Fitting an antibody Fv to the strands of Hfq

A site that mixes exposed hydrophobic side chains, open backbone groups and positive charges asks a binder to cover greasy surface without stranding polar atoms away from water. The target here, the RNA-binding protein Hfq from an Alphaproteobacteria bacterium, offers such a site across its strands and adjoining loops. Every structure and outcome below is computed, and none has been measured.

Target sequence: MKDSFQIHDAFLNACRKEKQQVTVFLVNGVKLQGVVSAFDGFAVLLRRSAQTQLVYKHSIATIVPAGSVDIFGKNTEDSAMSYEGDLQIA

Starting Fv: VH: EVQLVQSGAEVKKPGSSVKVSCKASGGTSEIYVLSWVRQAPGQGLEWMGGYFLLAATANYAQKFQGRVTITADESTSTAYMELSSLRSEDTAVYYCAREEFDFTSGDDGQLIIKSYWGQGTLVTVSS VL: DIQMTQSPSSLSASVGDRVTITCRASQSVNDELNWYQQKPGKAPKLLIYDASNLESGVPSRFSGSGSGTDFTLTISSLQPEDFATYYCQQDGDLPRTFGQGTKLEIK

This is the structural model for those sequences.
């Protein structure tokens, strides 16, 4: 496959579009929970209730969504995947 | 089921060091955090530090920074906490505690935390 | 460090009573608040994780609520085996910190 598909952007965009609850483990072992509301090339915004957290990608060890995410299906065709580094809003 | 077995009680002189072991059995390769928590006689619980397996990182409460070292040996499933420059106020029961994060057993992929504690190790510091 | 303050420090109650213990954080910990039970001579036992989730094997008379800075542990109908010391603990930031404990005694 020779396209510009990037799995981490597709994954985050699928989580955002499906409004998945995710658990984010930081490299120091702190866990954060929320819904991905936006992301760009270096950061992810997590929303829980009325609070929003900015999480830098370099601090993340893993992200675990509550449900299945489909990064290869029809739901991955929105315009957000055509702009690497663009802020994506849920 | 995870069981945590700690090394036995120790009596130490002020200024010396102690190293407590915590051996896990029955554990799997999951996302987990190991904590060391102490409790002085008649007192509450005090978190000393922890180890996050996935990133192989140790973190310490500021009170213990420079005196405590937490390490893990995955080949023996054993973690260690070493506390140096012991003082009489370090007399306490020292616990290891393991939190495993399970995303596979819950309904709708909900996180289940499985918590396991060692039996505790009494460290007595006296002259 | 995030300071955790429990209320009350001790409590006397009878079997069958509804018991409420509160925990206040010095800054928001979102839902990252755990409740532990400890009996004399024993290691702590996790009751509630992430504010409101019941640990496996814990009776349904235990419940947790709250978010941000104010949290509550409730025992809906106190049983003889519930007399213990209870601790809240935040893990929303490092270092993890415990409340000072609440000793629940038989009246």
């Amino acid at each position: 496959m020779k396209d510009s598909f990037q799995i981490h952007d597709a994954f985050l965009n699928a989580c955002r579009k499906e409004k998945q609850q995710v658990t984010v483990f930081l490299v120091n072992g702190v866990k954060l929970q929320g819904v991905v509301s936006a992301f760009d090339g270096f950061a992810v915004l997590l929303r829980r209730s009325a609070q929003t957290q900015l999480v830098y990608k370099h601090s993340i060890a893993t992200i675990v969504p509550a449900g299945s995410v489909d990064i290869f299906g029809k739901n991955t065709e929105d315009s957000a995947m055509s702009y690497e580094g663009d802020l994506q809003i849920a | 089921e995870v069981q945590l077995v700690q090394s036995g009680a120790e009596v130490k002189k002020p200024g010396s060091s102690v190293k407590v072991s915590c051996k896990a059995s029955g554990g799997t390769s999951e996302i987990y955090v190991l904590s060391w928590v102490r409790q002085a006689p008649g007192q509450g619980l005090e978190w000393m530090g922890g180890y996050f397996l996935l990133a192989a990182t140790a973190n310490y409460a500021q009170k213990f920074q420079g005196r405590v070292t937490i390490t893990a040996d995955e080949s023996t499933s054993t973690a260690y906490m070493e506390l140096s420059s012991l003082r009489s106020e370090d007399t306490a029961v020292y616990y290891c505690a393991r939190e495993e994060f399970d995303f596979t057993s819950g309904d709708d992929g909900q996180l289940i935390i499985k918590s396991y504690w060692g039996q505790g190790t009494l460290v007595t510091v006296s002259s | 460090d995030i300071q955790m303050t429990q209320s009350p420090s001790s409590l006397s109650a009878s079997v069958g009573d509804r018991v409420t213990i509160t925990c206040r954080a010095s800054q928001s910990v979102n839902d990252e608040l755990n409740w532990y039970q400890q009996k004399p001579g024993k290691a702590p036992k996790l009751l509630i994780y992430d504010a409101s989730n019941l640990e496996s094997g814990v009776p349904s008379r235990f419940s947790g609520s709250g978010s941000g800075t104010d949290f509550t542990l409730t025992i809906s109908s106190l049983q003889p085996e519930d007399f213990a010391t209870y601790y809240c603990q935040q893990d929303g930031d490092l270092p993890r910190t415990f409340g000072q404990g609440t000793k629940l005694e038989i009246k």

Binder residues are marked HC (heavy chain) or LC (light chain), and unmarked residues belong to Hfq. Numbering is sequential along each chain. Each mutant is made from, and compared with, the best design so far, called the incumbent.

1. LC E32F, in CDR-L1, is predicted to be severely damaging. The glutamate forms a salt bridge with Hfq K31, whereas the mutant cannot be placed on the target with confidence. A bulky, nonpolar ring is probably a poor substitute for a polar partner beside this lysine.

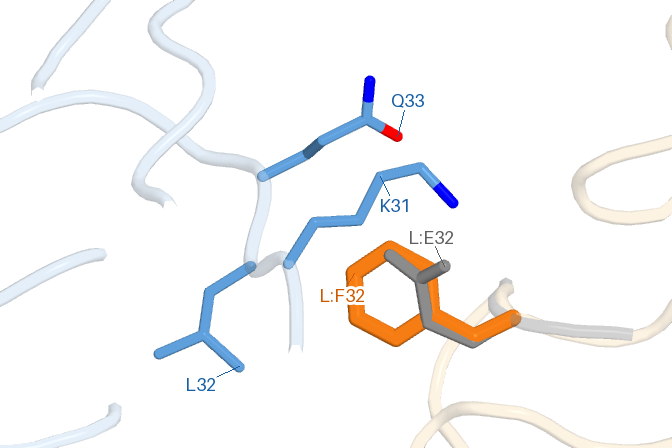
LC E32F is laid onto the earlier design's pose, with the old side chain gray, the new one orange and Hfq K31, L32 and Q33 blue. Throughout, dashed lines are the polar contacts of just the one model drawn; only those that persist from model to model count as bonds in the text.

2. LC E32N is predicted to be advantageous, and this mutant becomes the incumbent. The salt bridge to Hfq K31 gives way to a hydrogen bond with that residue's backbone. LC D50 already pairs with the lysine in the starting design, so a neutral amide may be more useful here than another acid.

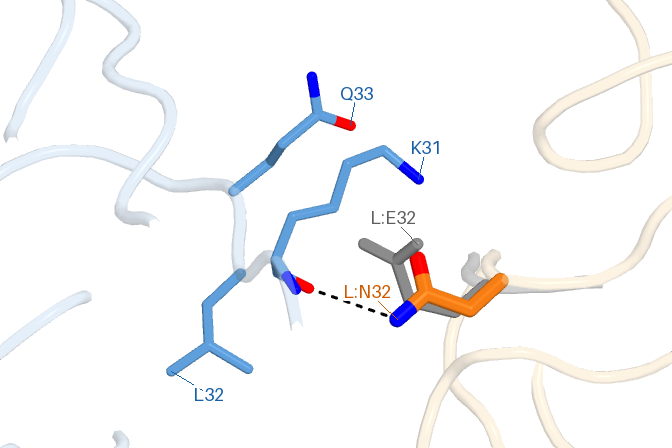
LC E32N is shown with Hfq K31, L32 and Q33.

3. In CDR-H3, HC G109R is predicted to be advantageous and is carried forward. Glycine only grazes Hfq A66. Arginine rests against it, makes a backbone-to-backbone hydrogen bond with it, and also bonds to the backbone of P65. These gains apparently outweigh the loss of a hydrogen bond from HC N59 to the Hfq N28 backbone.

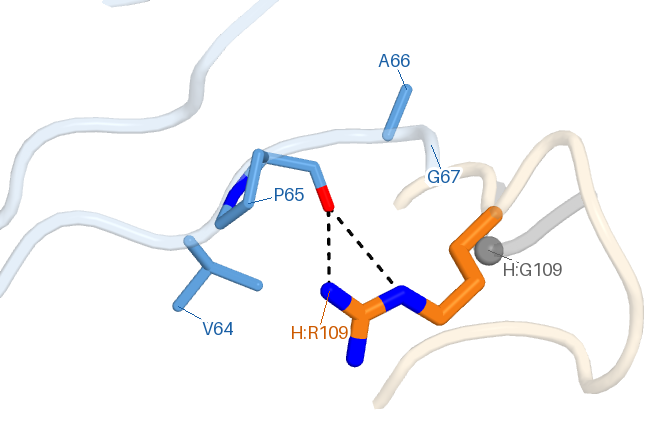
HC G109R appears beside Hfq V64, P65, A66 and G67.

4. The prediction for HC F101Y, in CDR-H3, is heavy damage. Phenylalanine lies against Hfq F25 and K31, but with tyrosine no reliable complex emerges. The added hydroxyl may lack either room or a hydrogen-bonding partner.

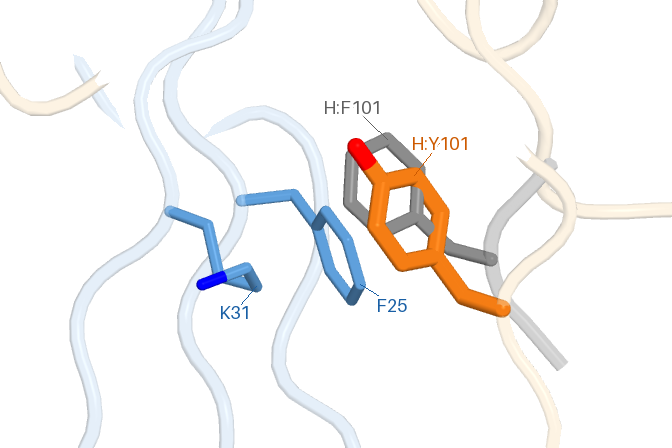
HC F101Y is shown with Hfq F25 and K31.

5. HC D108P, also in CDR-H3, is expected to be very damaging. The aspartate merely brushes Hfq A66, so its contacts do not explain why the mutant has no convincing placement. Proline may restrict the backbone in a way that reshapes the loop.

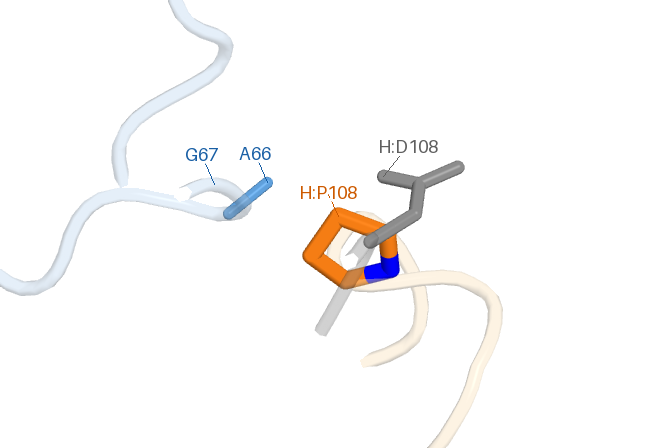
HC D108P is overlaid on the earlier design's pose near Hfq A66 and G67.

6. HC A55S, in CDR-H2, is predicted to be damaging. Like alanine, serine touches Hfq V27, and it adds a hydrogen bond to the V27 backbone, so the contacts alone do not account for the decline. Stripping water from the hydroxyl may cost more than the bond returns.

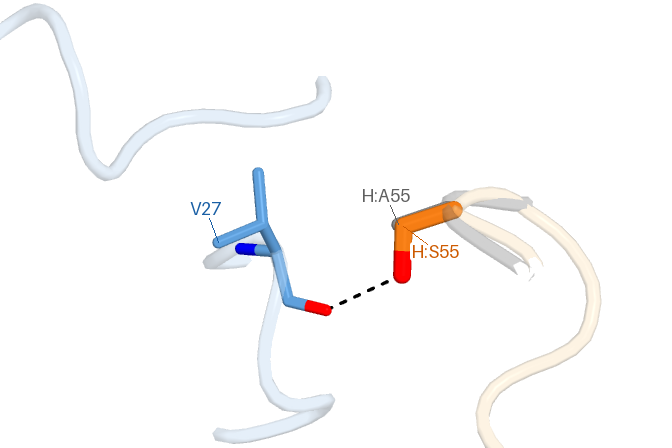
HC A55S appears next to Hfq V27.

7. Severe damage is predicted for HC F52W in CDR-H2. The phenylalanine nestles against Hfq F25, V27, N28 and G29, while the tryptophan mutant finds no dependable binding arrangement. The larger ring plausibly overfills a closely fitted space.

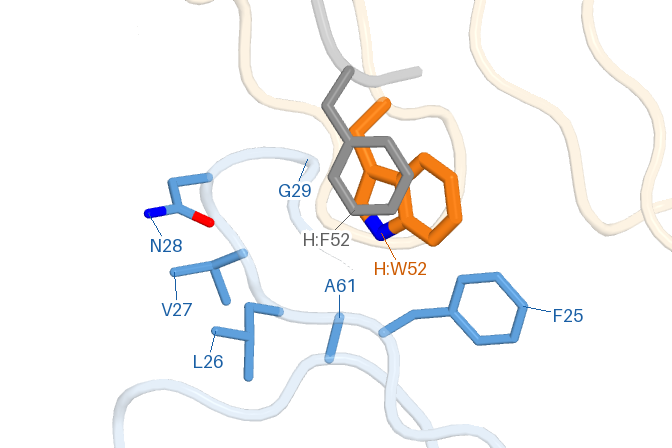
HC F52W is shown with Hfq F25 through G29 and A61.

8. LC N32D comes out as damaging in the prediction. Aspartate replaces the hydrogen bond to the Hfq K31 backbone with salt bridges to K31 and R48, and LC D31 loses its own bridge to R48. Neighbouring acids may be competing for the same charges, which would also fit asparagine's advantage over glutamate.

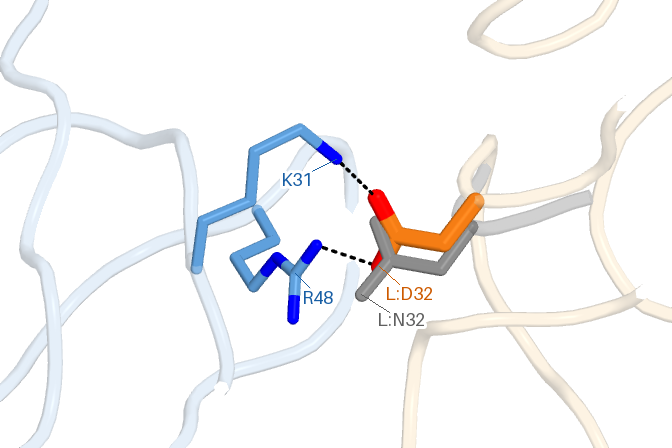
LC N32D appears with Hfq K31 and R48.

9. HC F101L is predicted to be strongly damaging. The ring that meets Hfq F25 and K31 is gone, and the mutant's position on the target becomes uncertain. Since tyrosine also fares badly, this spot seems to need a side chain that is both flat and wholly nonpolar.

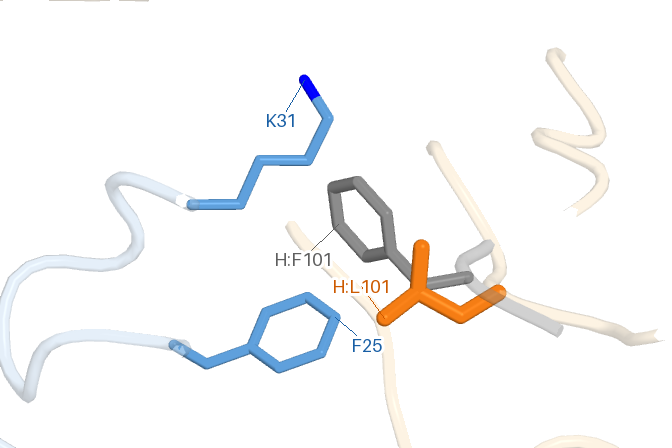
HC F101L is laid onto the earlier design's pose beside Hfq F25 and K31.

10. With HC F52P, the predicted damage is large. Proline removes the ring that covers Hfq F25 and the stretch from V27 to G29, and no trustworthy complex results. Taken with the tryptophan mutant, this suggests a need for phenylalanine's particular size and shape, though proline may also disturb the backbone.

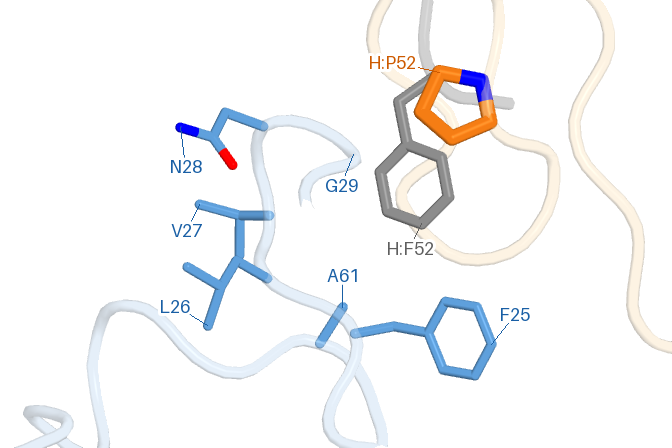
HC F52P appears alongside Hfq F25 through G29 and A61.

11. In CDR-H1, HC I31F is predicted to be damaging. Phenylalanine keeps isoleucine's contact with Hfq F25 and reaches T62 as well, but HC F101 loses its contact with K31. The extra bulk may shift the fit of an important neighbour.

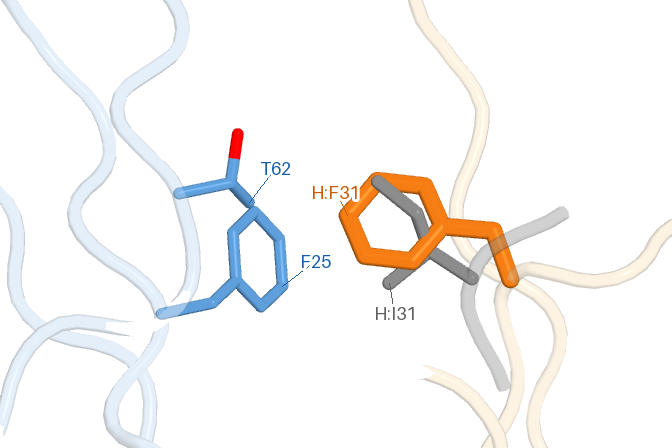
HC I31F is shown with Hfq F25 and T62.

12. HC R109Y is expected to be highly damaging. Tyrosine lies against Hfq Q21, P65 and A66 and hydrogen-bonds to the V64 backbone, but arginine's bonds to the P65 and A66 backbone disappear. Those particular bonds may anchor the loop better than broader contact does.

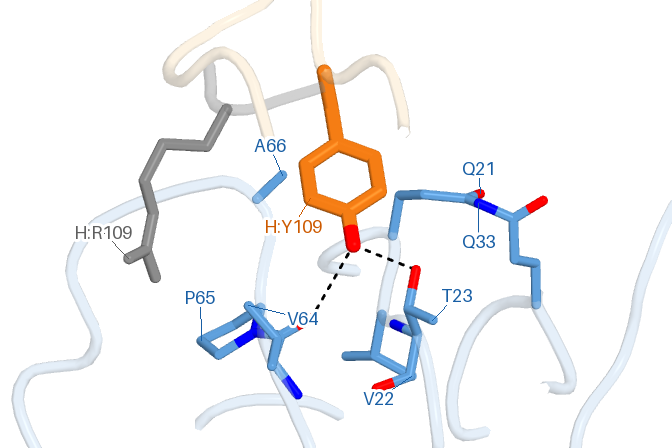
HC R109Y appears among Hfq residues including Q21, V64, P65 and A66.

13. An advantage is predicted for LC N30I in CDR-L1, and the change joins the incumbent. Asparagine hardly reaches Hfq Q51 and Q53, whereas isoleucine settles against both and against R48. Elsewhere, HC N59 regains its hydrogen bond to the N28 backbone and also leans on that residue. Long polar side chains have nonpolar stems, which probably give isoleucine a surface to cover.

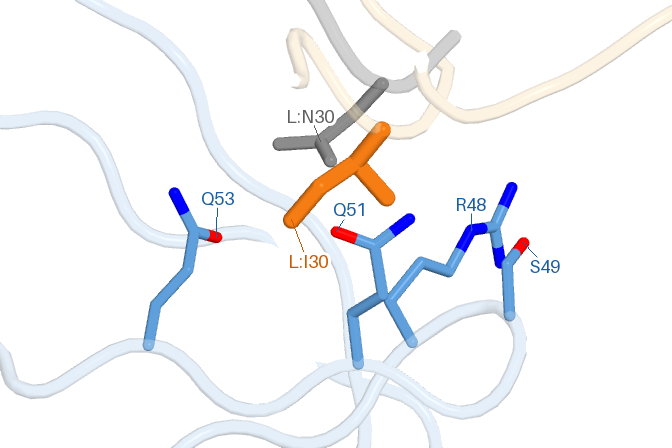
LC N30I is shown with Hfq R48, S49, Q51 and Q53.

14. HC F103L, in CDR-H3, is predicted to be severely damaging. Phenylalanine spans Hfq T23, F25 and V64, while leucine retains only V64. A new hydrogen bond from HC R109 to the A66 backbone and a salt bridge from LC D91 to K31 do not compensate, suggesting that the ring's reach across the strands matters more.

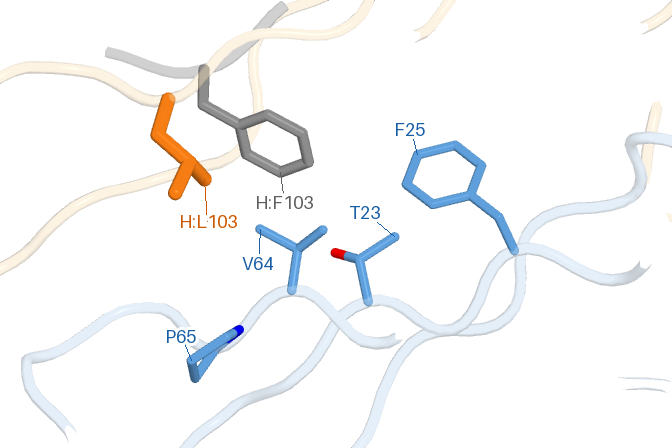
HC F103L appears with Hfq T23, F25, V64 and P65.

15. LC S28T, in CDR-L1, is predicted to be tolerated, with essentially no change, and the incumbent keeps serine. Either hydroxyl hydrogen-bonds to Hfq Q51, and threonine's extra methyl group seems to add little.

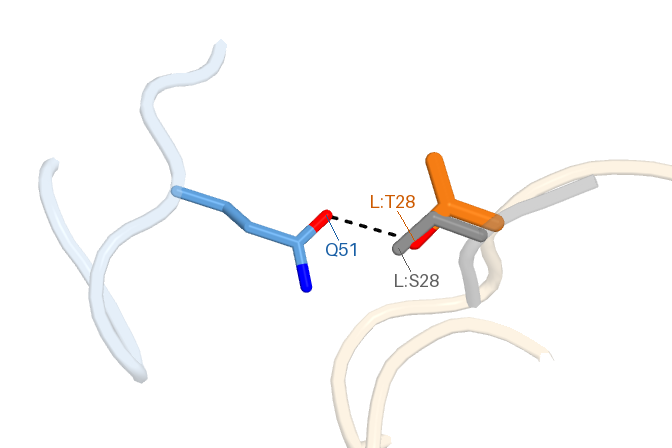
LC S28T is shown beside Hfq Q51.

The best design overall combines HC G109R with LC N30I/E32N. It is predicted to be far better than the starting Fv, and its interface is modelled with confidence.

Final Fv: VH: EVQLVQSGAEVKKPGSSVKVSCKASGGTSEIYVLSWVRQAPGQGLEWMGGYFLLAATANYAQKFQGRVTITADESTSTAYMELSSLRSEDTAVYYCAREEFDFTSGDDRQLIIKSYWGQGTLVTVSS VL: DIQMTQSPSSLSASVGDRVTITCRASQSVIDNLNWYQQKPGKAPKLLIYDASNLESGVPSRFSGSGSGTDFTLTISSLQPEDFATYYCQQDGDLPRTFGQGTKLEIK

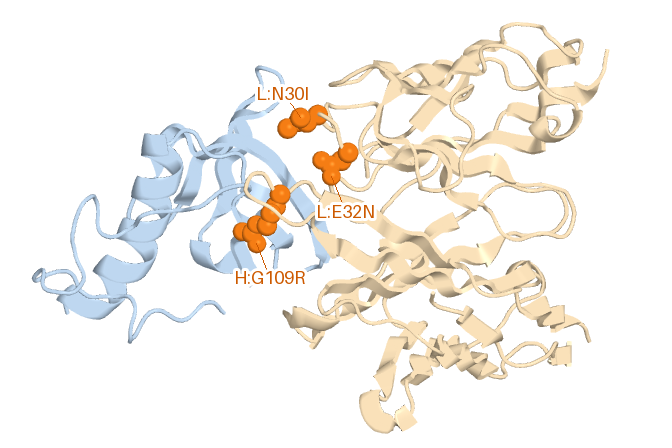
The whole final complex shows Hfq in pale blue and the binder in pale orange, with side chains that differ from the start as orange spheres.

The predictions favor a binder built around Hfq F25, with phenylalanines at HC 52, HC 101 and HC 103. Every replacement tried at these positions is strongly disfavored. Nearby, they prefer isoleucine to a larger ring at HC 31, and alanine to serine at HC 55.

Around that core, they favor hydrogen bonds to the target's backbone from arginine at HC 109 and neutral asparagine at LC 32. LC 30 benefits from a branched hydrophobic side chain against Hfq R48, Q51 and Q53, while LC 28 accepts either serine or threonine. LC D31 and LC D50, neither of which is varied, supply the modelled salt bridges to R48 and K31.

The predictions argue against an acid or phenylalanine at LC 32, proline at HC 108 and tyrosine at HC 109. They also suggest judging any new contact by what it displaces, especially when the price is aromatic packing across the Hfq strands.